Tuning a nanobody against an L,D-transpeptidase

The target is an L,D-transpeptidase, or possibly one domain of it, from Candidatus Tokpelaia sp.

Target sequence: MMFFYPQIYAARQDNGYIVPQIPYARVNPQYLRQIVDNTTGEQPGTIVVDRKRHYLYLVLRDNLAIRYGIGIGREGFSWQGTATINRKAAWPQWNATAGMVQRAGKNGALLRRHFDGRLDNPMAARALYIARSGRDTLYRIHGTPEWWTIGKNVGSGCFRMFNQDIIDLYDRVPAGARIIVR

The binder is a 123-residue nanobody, starting from: QVQLQESGGGLVQAGGSLRLSCAASGQTFRIIAMGWFRQAPGKEREFVALIDDYGIRTYYADSVQGRFTISRDNAETTVYLQMNSLKPEDTAVYYCAAQVLRRGGGAANSVYWGQGTQVTVSS

The site combines the target's N-terminal stretch around Phe3, Phe4, Gln7 and Ile8, strand residues including Ile35, Asp37 and Leu64, and a helix bearing Asp168, Asp171 and Arg172. Numbering is sequential along each chain and follows no antibody scheme. All structures and binding effects here are computed, not measured in a laboratory.

Each mutant is built from the best design so far and compared with it. Mutations are always in the nanobody, and the residues they touch are the target's.

1. Problem: Leucine 50 to phenylalanine and valine 111 to glycine replace side chains resting on the target's Phe4 and Phe3, respectively. Is the pair beneficial, detrimental or neutral? Solution: Neutral, as predicted, so the starting design stays. Phe50 reaches Ile8 as well as Phe4, while Gly111 only grazes Phe3. A gain and a loss in packing may cancel.

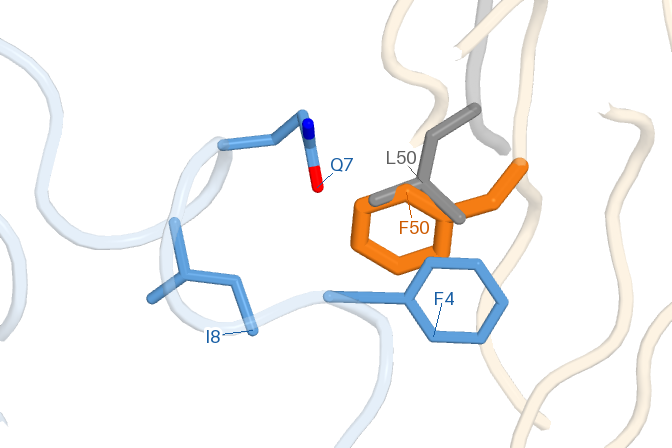
Leucine 50 to phenylalanine near Phe4, Gln7 and Ile8, with the old side chain gray, the new one orange and target residues blue. Here and below, any dashes link polar atoms that lie close in one sampled model; some don't hold up in repeat predictions, and the text doesn't count them.

2. Problem: Tyr59, in CDR2, lies against the target's Gln7 and Ile8 and hydrogen-bonds to its Arg33. Is binding lost with tyrosine 59 to serine? Solution: Yes, predicted binding declines, and tyrosine stays. Serine just brushes Gln7, and is probably too short to replace the ring's packing or its hydrogen bond.

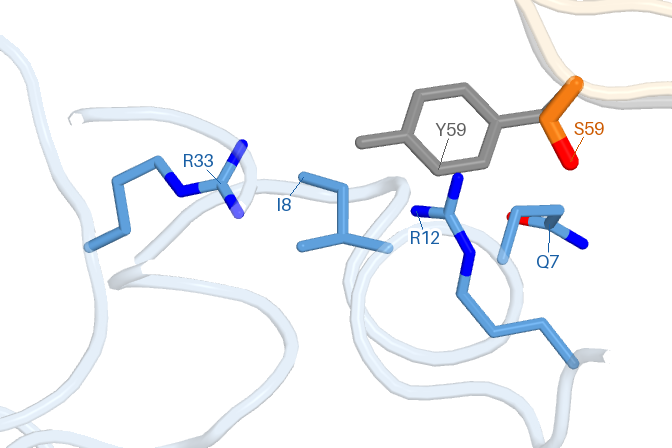
Tyrosine 59 to serine, with the target's Gln7, Ile8, Arg12 and Arg33.

3. Problem: What's the verdict on tyrosine 54 to leucine with alanine 108 to lysine? Tyr54 touches the target's Leu60, and Ala108 has no steady partner. Solution: Favorable: stronger predicted binding, and both carry forward. Leu54 packs against Arg172, whose salt bridge passes from the nanobody's Asp52 to its Asp53. Lys108 makes no lasting contact, so the CDR2 rearrangement is the likelier cause, though neither mutation is tested alone.

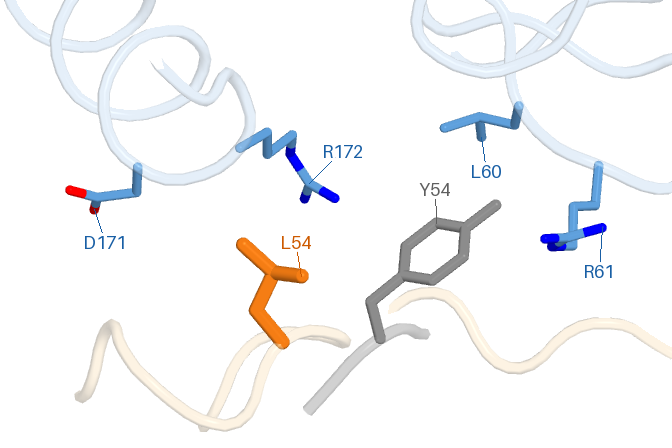
Tyrosine 54 to leucine, with the target's Leu60, Arg61, Asp171 and Arg172.

4. Problem: Which label fits tyrosine 59 to histidine, leucine 101 to phenylalanine and arginine 103 to tyrosine? Tyr59 covers Gln7 and Ile8, Leu101 meets Ile35 and Leu64, and Arg103 skims Asp62. Solution: Neutral in the model, so none is kept. His59 hydrogen-bonds to Gln7's backbone but loses Ile8, Phe101 adds Val36, and Tyr103 hydrogen-bonds to Asp62. Gains in CDR3 may offset the smaller ring at 59.

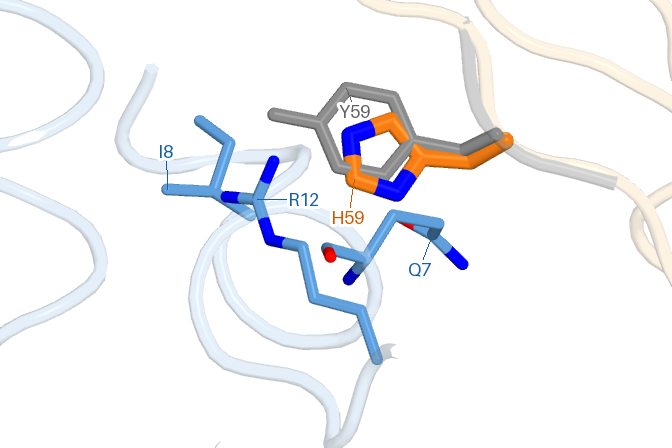
Tyrosine 59 to histidine, with the target's Gln7, Ile8 and Arg12.

5. Problem: Ala97 sits at the edge of the target's Phe4, and Leu101 against its Ile35 and Leu64. Does binding suffer with alanine 97 to aspartate plus leucine 101 to tyrosine? Solution: Yes, computed binding falls, and the mutant is dropped. Tyr101 adds hydrogen bonds to Asp37, but Asp97 gains no partner. An unpaired charge beside a hydrophobic ring may cost more than those bonds return.

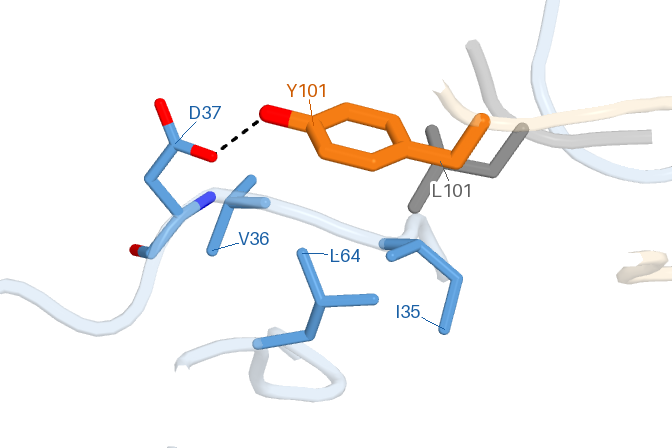
Leucine 101 to tyrosine, with the target's Ile35, Val36, Asp37 and Leu64.

6. Problem: What's the verdict on arginine 30 to tyrosine with asparagine 109 to glutamine? Arg30, in CDR1, leans on the target's Leu64, while Asn109 has no regular contact. Solution: Favorable: binding is predicted to strengthen, and both are kept. Tyr30 packs against Asp62 and hydrogen-bonds to it, while Gln109 lightly touches Met2 and Ile35. The ring may fit this edge better than flexible arginine, but the credit cannot be divided.

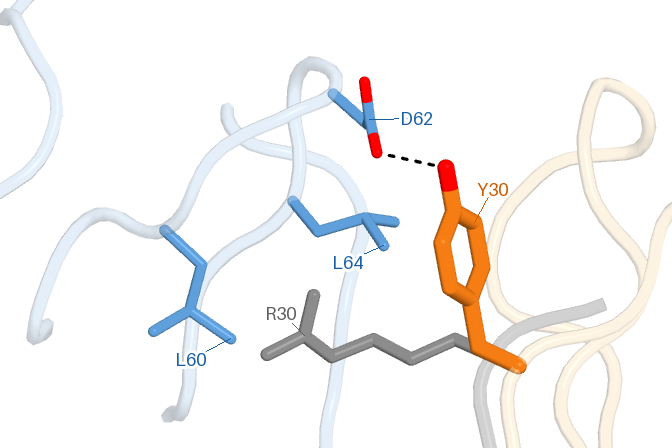
Arginine 30 to tyrosine, with the target's Leu60, Asp62 and Leu64.

7. Problem: Are leucine 54 to glutamate, arginine 57 to lysine and tyrosine 59 to leucine together beneficial, detrimental or neutral? Leu54 rests on Arg172, and Tyr59 on Gln7, Ile8 and Arg12. Arg57 touches Ile167 and pairs with Asp171, near the target's positive Arg12 and Arg126. Solution: Detrimental, by prediction, so all are discarded. Glu54 forms a salt bridge with Arg172, and Lys57 with Asp168 and Asp171, but Leu59 keeps only Gln7. Exposed charge pairs may not repay the lost packing.

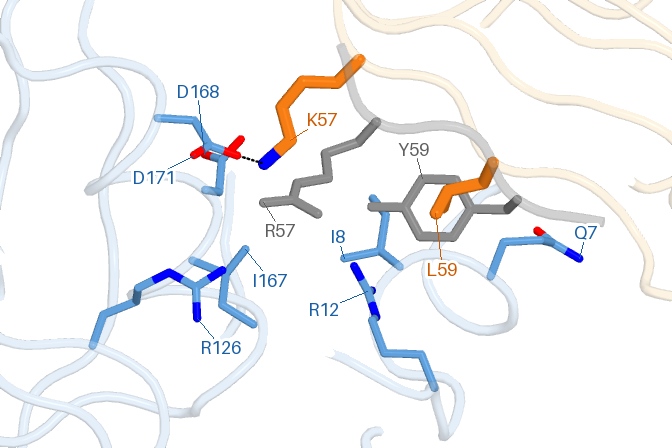
Arginine 57 to lysine and tyrosine 59 to leucine, with the target's Gln7, Ile8, Arg12, Ile167, Asp168 and Asp171.

8. Problem: Is binding lost with tyrosine 59 to phenylalanine, glutamine 109 to arginine and valine 111 to isoleucine? Tyr59 covers Gln7, Ile8 and Arg12, Gln109 grazes Met2 and Ile35, and Val111 meets Phe3. Solution: Yes, modelled binding declines, and nothing is kept. Phe59 retains those neighbors, Arg109 hydrogen-bonds to Ile35's backbone, and Ile111 adds Phe4. These contacts don't explain the decline.

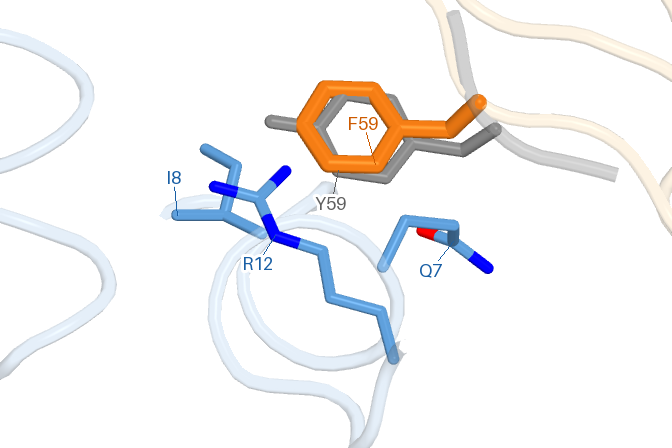
Tyrosine 59 to phenylalanine, with the target's Gln7, Ile8 and Arg12.

9. Problem: What's the verdict on aspartate 53 to glycine, tyrosine 59 to phenylalanine and arginine 103 to alanine? Asp53 pairs with Arg172, Tyr59 spans Gln7, Ile8 and Arg12, and Arg103 is just within reach of Asp62. Solution: Strongly unfavorable: much weaker predicted binding, and the mutant is set aside. Its placement is too uncertain to read contacts from. Removing the salt bridge to Arg172 is a plausible cause, but it is not isolated.

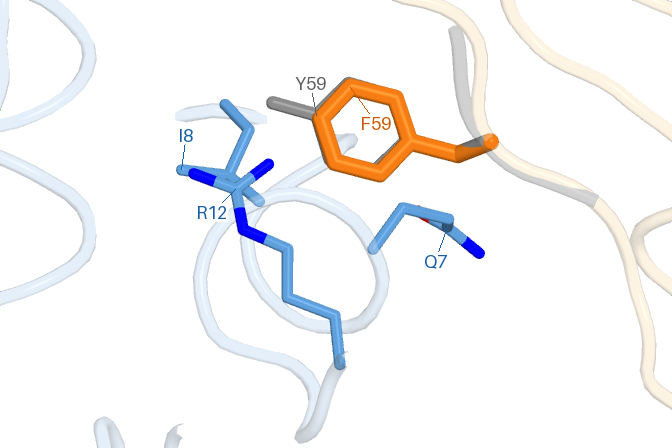
Tyrosine 59 to phenylalanine, shown with the target's Gln7, Ile8 and Arg12.

10. Problem: Leu50 sits against the target's Phe4 and Gln7, and Ile56 against its Asp171. Which label suits leucine 50 to isoleucine with isoleucine 56 to leucine? Solution: Detrimental in the prediction, so both originals stay. Ile50 keeps the same partners, while Leu56 loses steady contact. Size is unchanged, so side-chain branching probably matters at one or both positions.

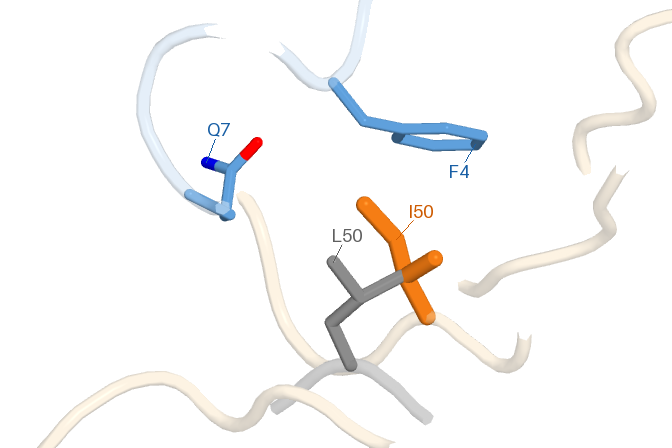
Leucine 50 to isoleucine, with the target's Phe4 and Gln7.

11. Problem: Leu101 now packs only against the target's Leu64. Is binding lost with leucine 101 to tyrosine alone? Solution: No, predicted binding improves, and Tyr101 is kept. Its ring covers Ile35, Val36 and Leu64, and it hydrogen-bonds to Asp37's side chain and backbone. Tyrosine seems to suit a greasy patch with a polar rim. This points to Asp97 as the liability in mutant 5, although the background has since changed.

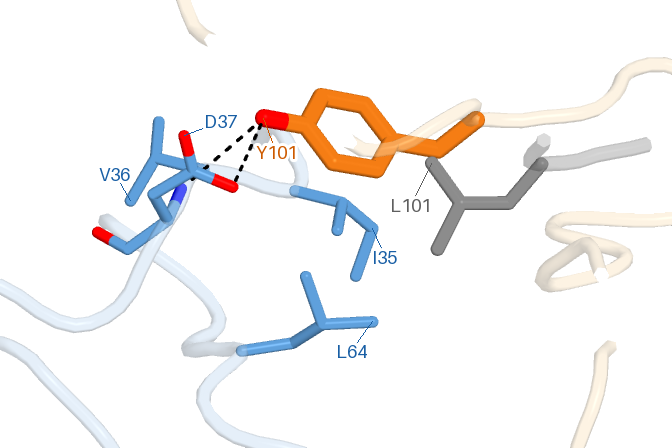
Leucine 101 to tyrosine, shown with the target's Ile35, Val36, Asp37 and Leu64.

12. Problem: What's the verdict on isoleucine 31 to threonine, alanine 33 to methionine and leucine 50 to tryptophan? Ile31 has no steady partner, Ala33 touches Phe4, and Leu50 touches Phe4 and Gln7. Solution: Favorable: stronger computed binding, and all three carry forward. Met33 and Trp50 keep those contacts and both reach Ile8, while Thr31 stays unengaged. The nanobody's Tyr59 trades Ile8 for Ala10. The larger side chains probably fill this hydrophobic surface better, though their separate contributions are unknown.

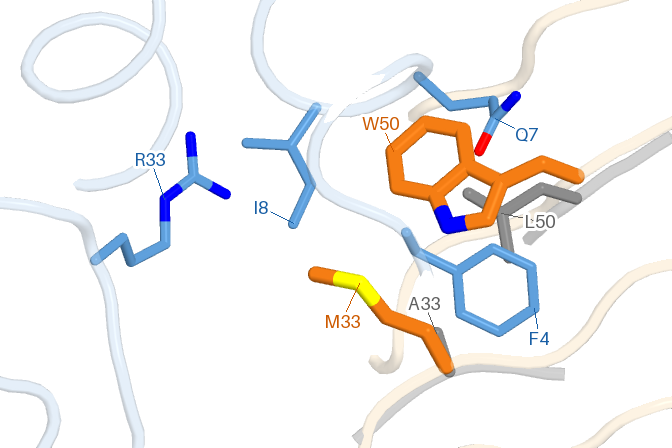
Leucine 50 to tryptophan and alanine 33 to methionine, with the target's Phe4, Gln7, Ile8 and Arg33.

13. Problem: The nanobody's Gly35 makes only glancing contact with the target's Phe4. Is glycine 35 to valine beneficial, detrimental or neutral? Solution: Severely detrimental in the model, so glycine stays. Val35 packs against Phe4, but the nanobody's Trp50 loses Phe4 and Ile8, and its Phe37 loses Phe3. Glycine apparently leaves room that the target's ring needs to seat properly.

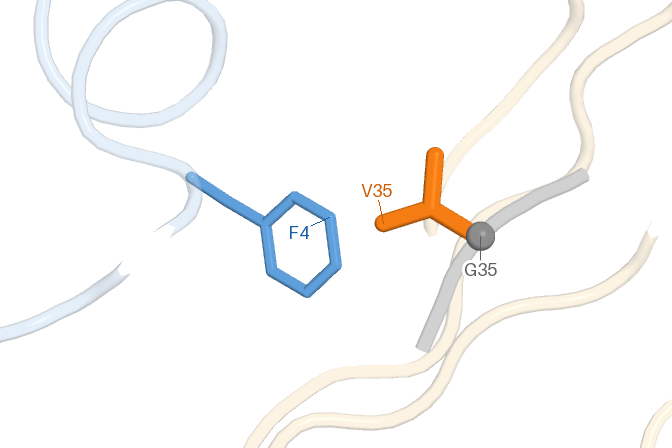
Glycine 35 to valine, with the target's Phe4.

14. Problem: Is binding lost with tyrosine 30 to arginine, tryptophan 50 to valine and valine 111 to tyrosine? Tyr30 meets Leu64, Trp50 covers Phe4, Gln7 and Ile8, and Val111 meets Phe3. Solution: Yes, predicted binding drops sharply, and none is kept. Arg30 only skims Leu60 and Arg61, and Val50 falls short of Ile8. Tyr111 adds Met2, but the nanobody's Phe37 loses Phe3. Losing two well-placed aromatic side chains may explain much of the drop.

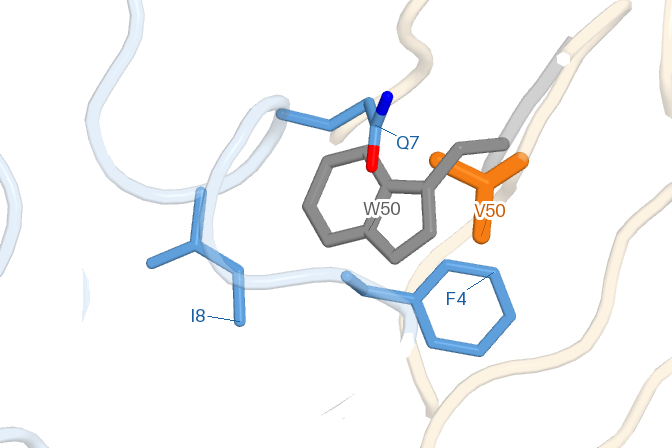
Tryptophan 50 to valine, with the target's Phe4, Gln7 and Ile8.

15. Problem: What's the verdict on aspartate 53 to tyrosine with tyrosine 59 to leucine? Asp53 pairs with Arg172, and Tyr59 lies on Gln7 and Ala10. Solution: Strongly unfavorable: far weaker predicted binding, so both are dropped. The nanobody shifts, with Tyr53 touching Ile35, Arg61 and Leu64 and hydrogen-bonding to Asp62. Leu59 keeps only Gln7, and the nanobody's Asp52 takes over Arg172. As in mutant 9, positions 53 and 59 change together, and either could be anchoring the pose.

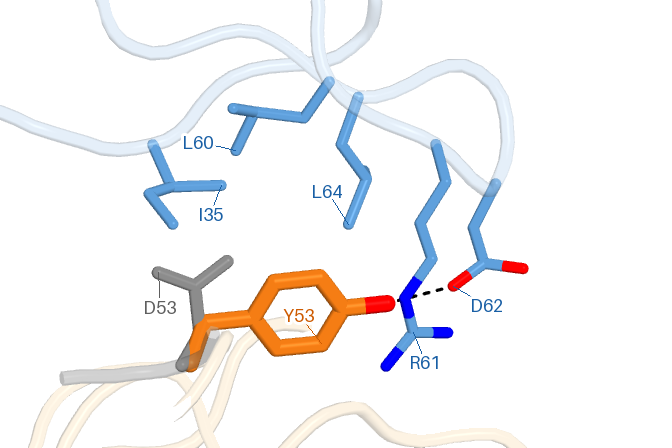
Aspartate 53 to tyrosine, with the old binder laid onto the new pose and the target's Ile35, Leu60, Arg61, Asp62 and Leu64.

The best design overall is mutant 12, which also inherits the mutations of mutants 3, 6 and 11. It is predicted to bind far better than the start, with a confidently modelled interface.

Final sequence: QVQLQESGGGLVQAGGSLRLSCAASGQTFYTIMMGWFRQAPGKEREFVAWIDDLGIRTYYADSVQGRFTISRDNAETTVYLQMNSLKPEDTAVYYCAAQVYRRGGGAKQSVYWGQGTQVTVSS

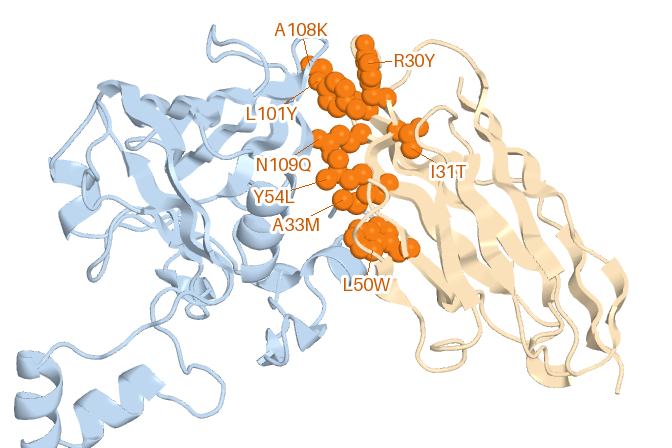
The final complex, with the target pale blue, the nanobody pale orange and side chains that differ from the start as orange spheres.

What does this target want? The predictions favor a hydrophobic cradle for its Phe3, Phe4 and Ile8, built from the nanobody's Met33, Phe37, Trp50, Val111 and Trp113, with glycine at 35 leaving room. They favor tyrosine at 59 over the target's Gln7, and tyrosine at 101 to cover its Ile35 and Leu64 while hydrogen-bonding to its Asp37. The nanobody's Tyr30 adds packing on Leu64.

On the charged side, the favored design sets Asp53 and Leu54 against the target's Arg172, Arg57 against its Asp14 and Asp171, and Lys108 against its Asp37, though none of these is tested alone.

The predictions argue most directly against valine at nanobody position 35 and serine at 59. With less certainty, they disfavor aspartate at 97, isoleucine or valine at 50, and replacing Asp53. Added contacts seem to help only when the existing packing survives.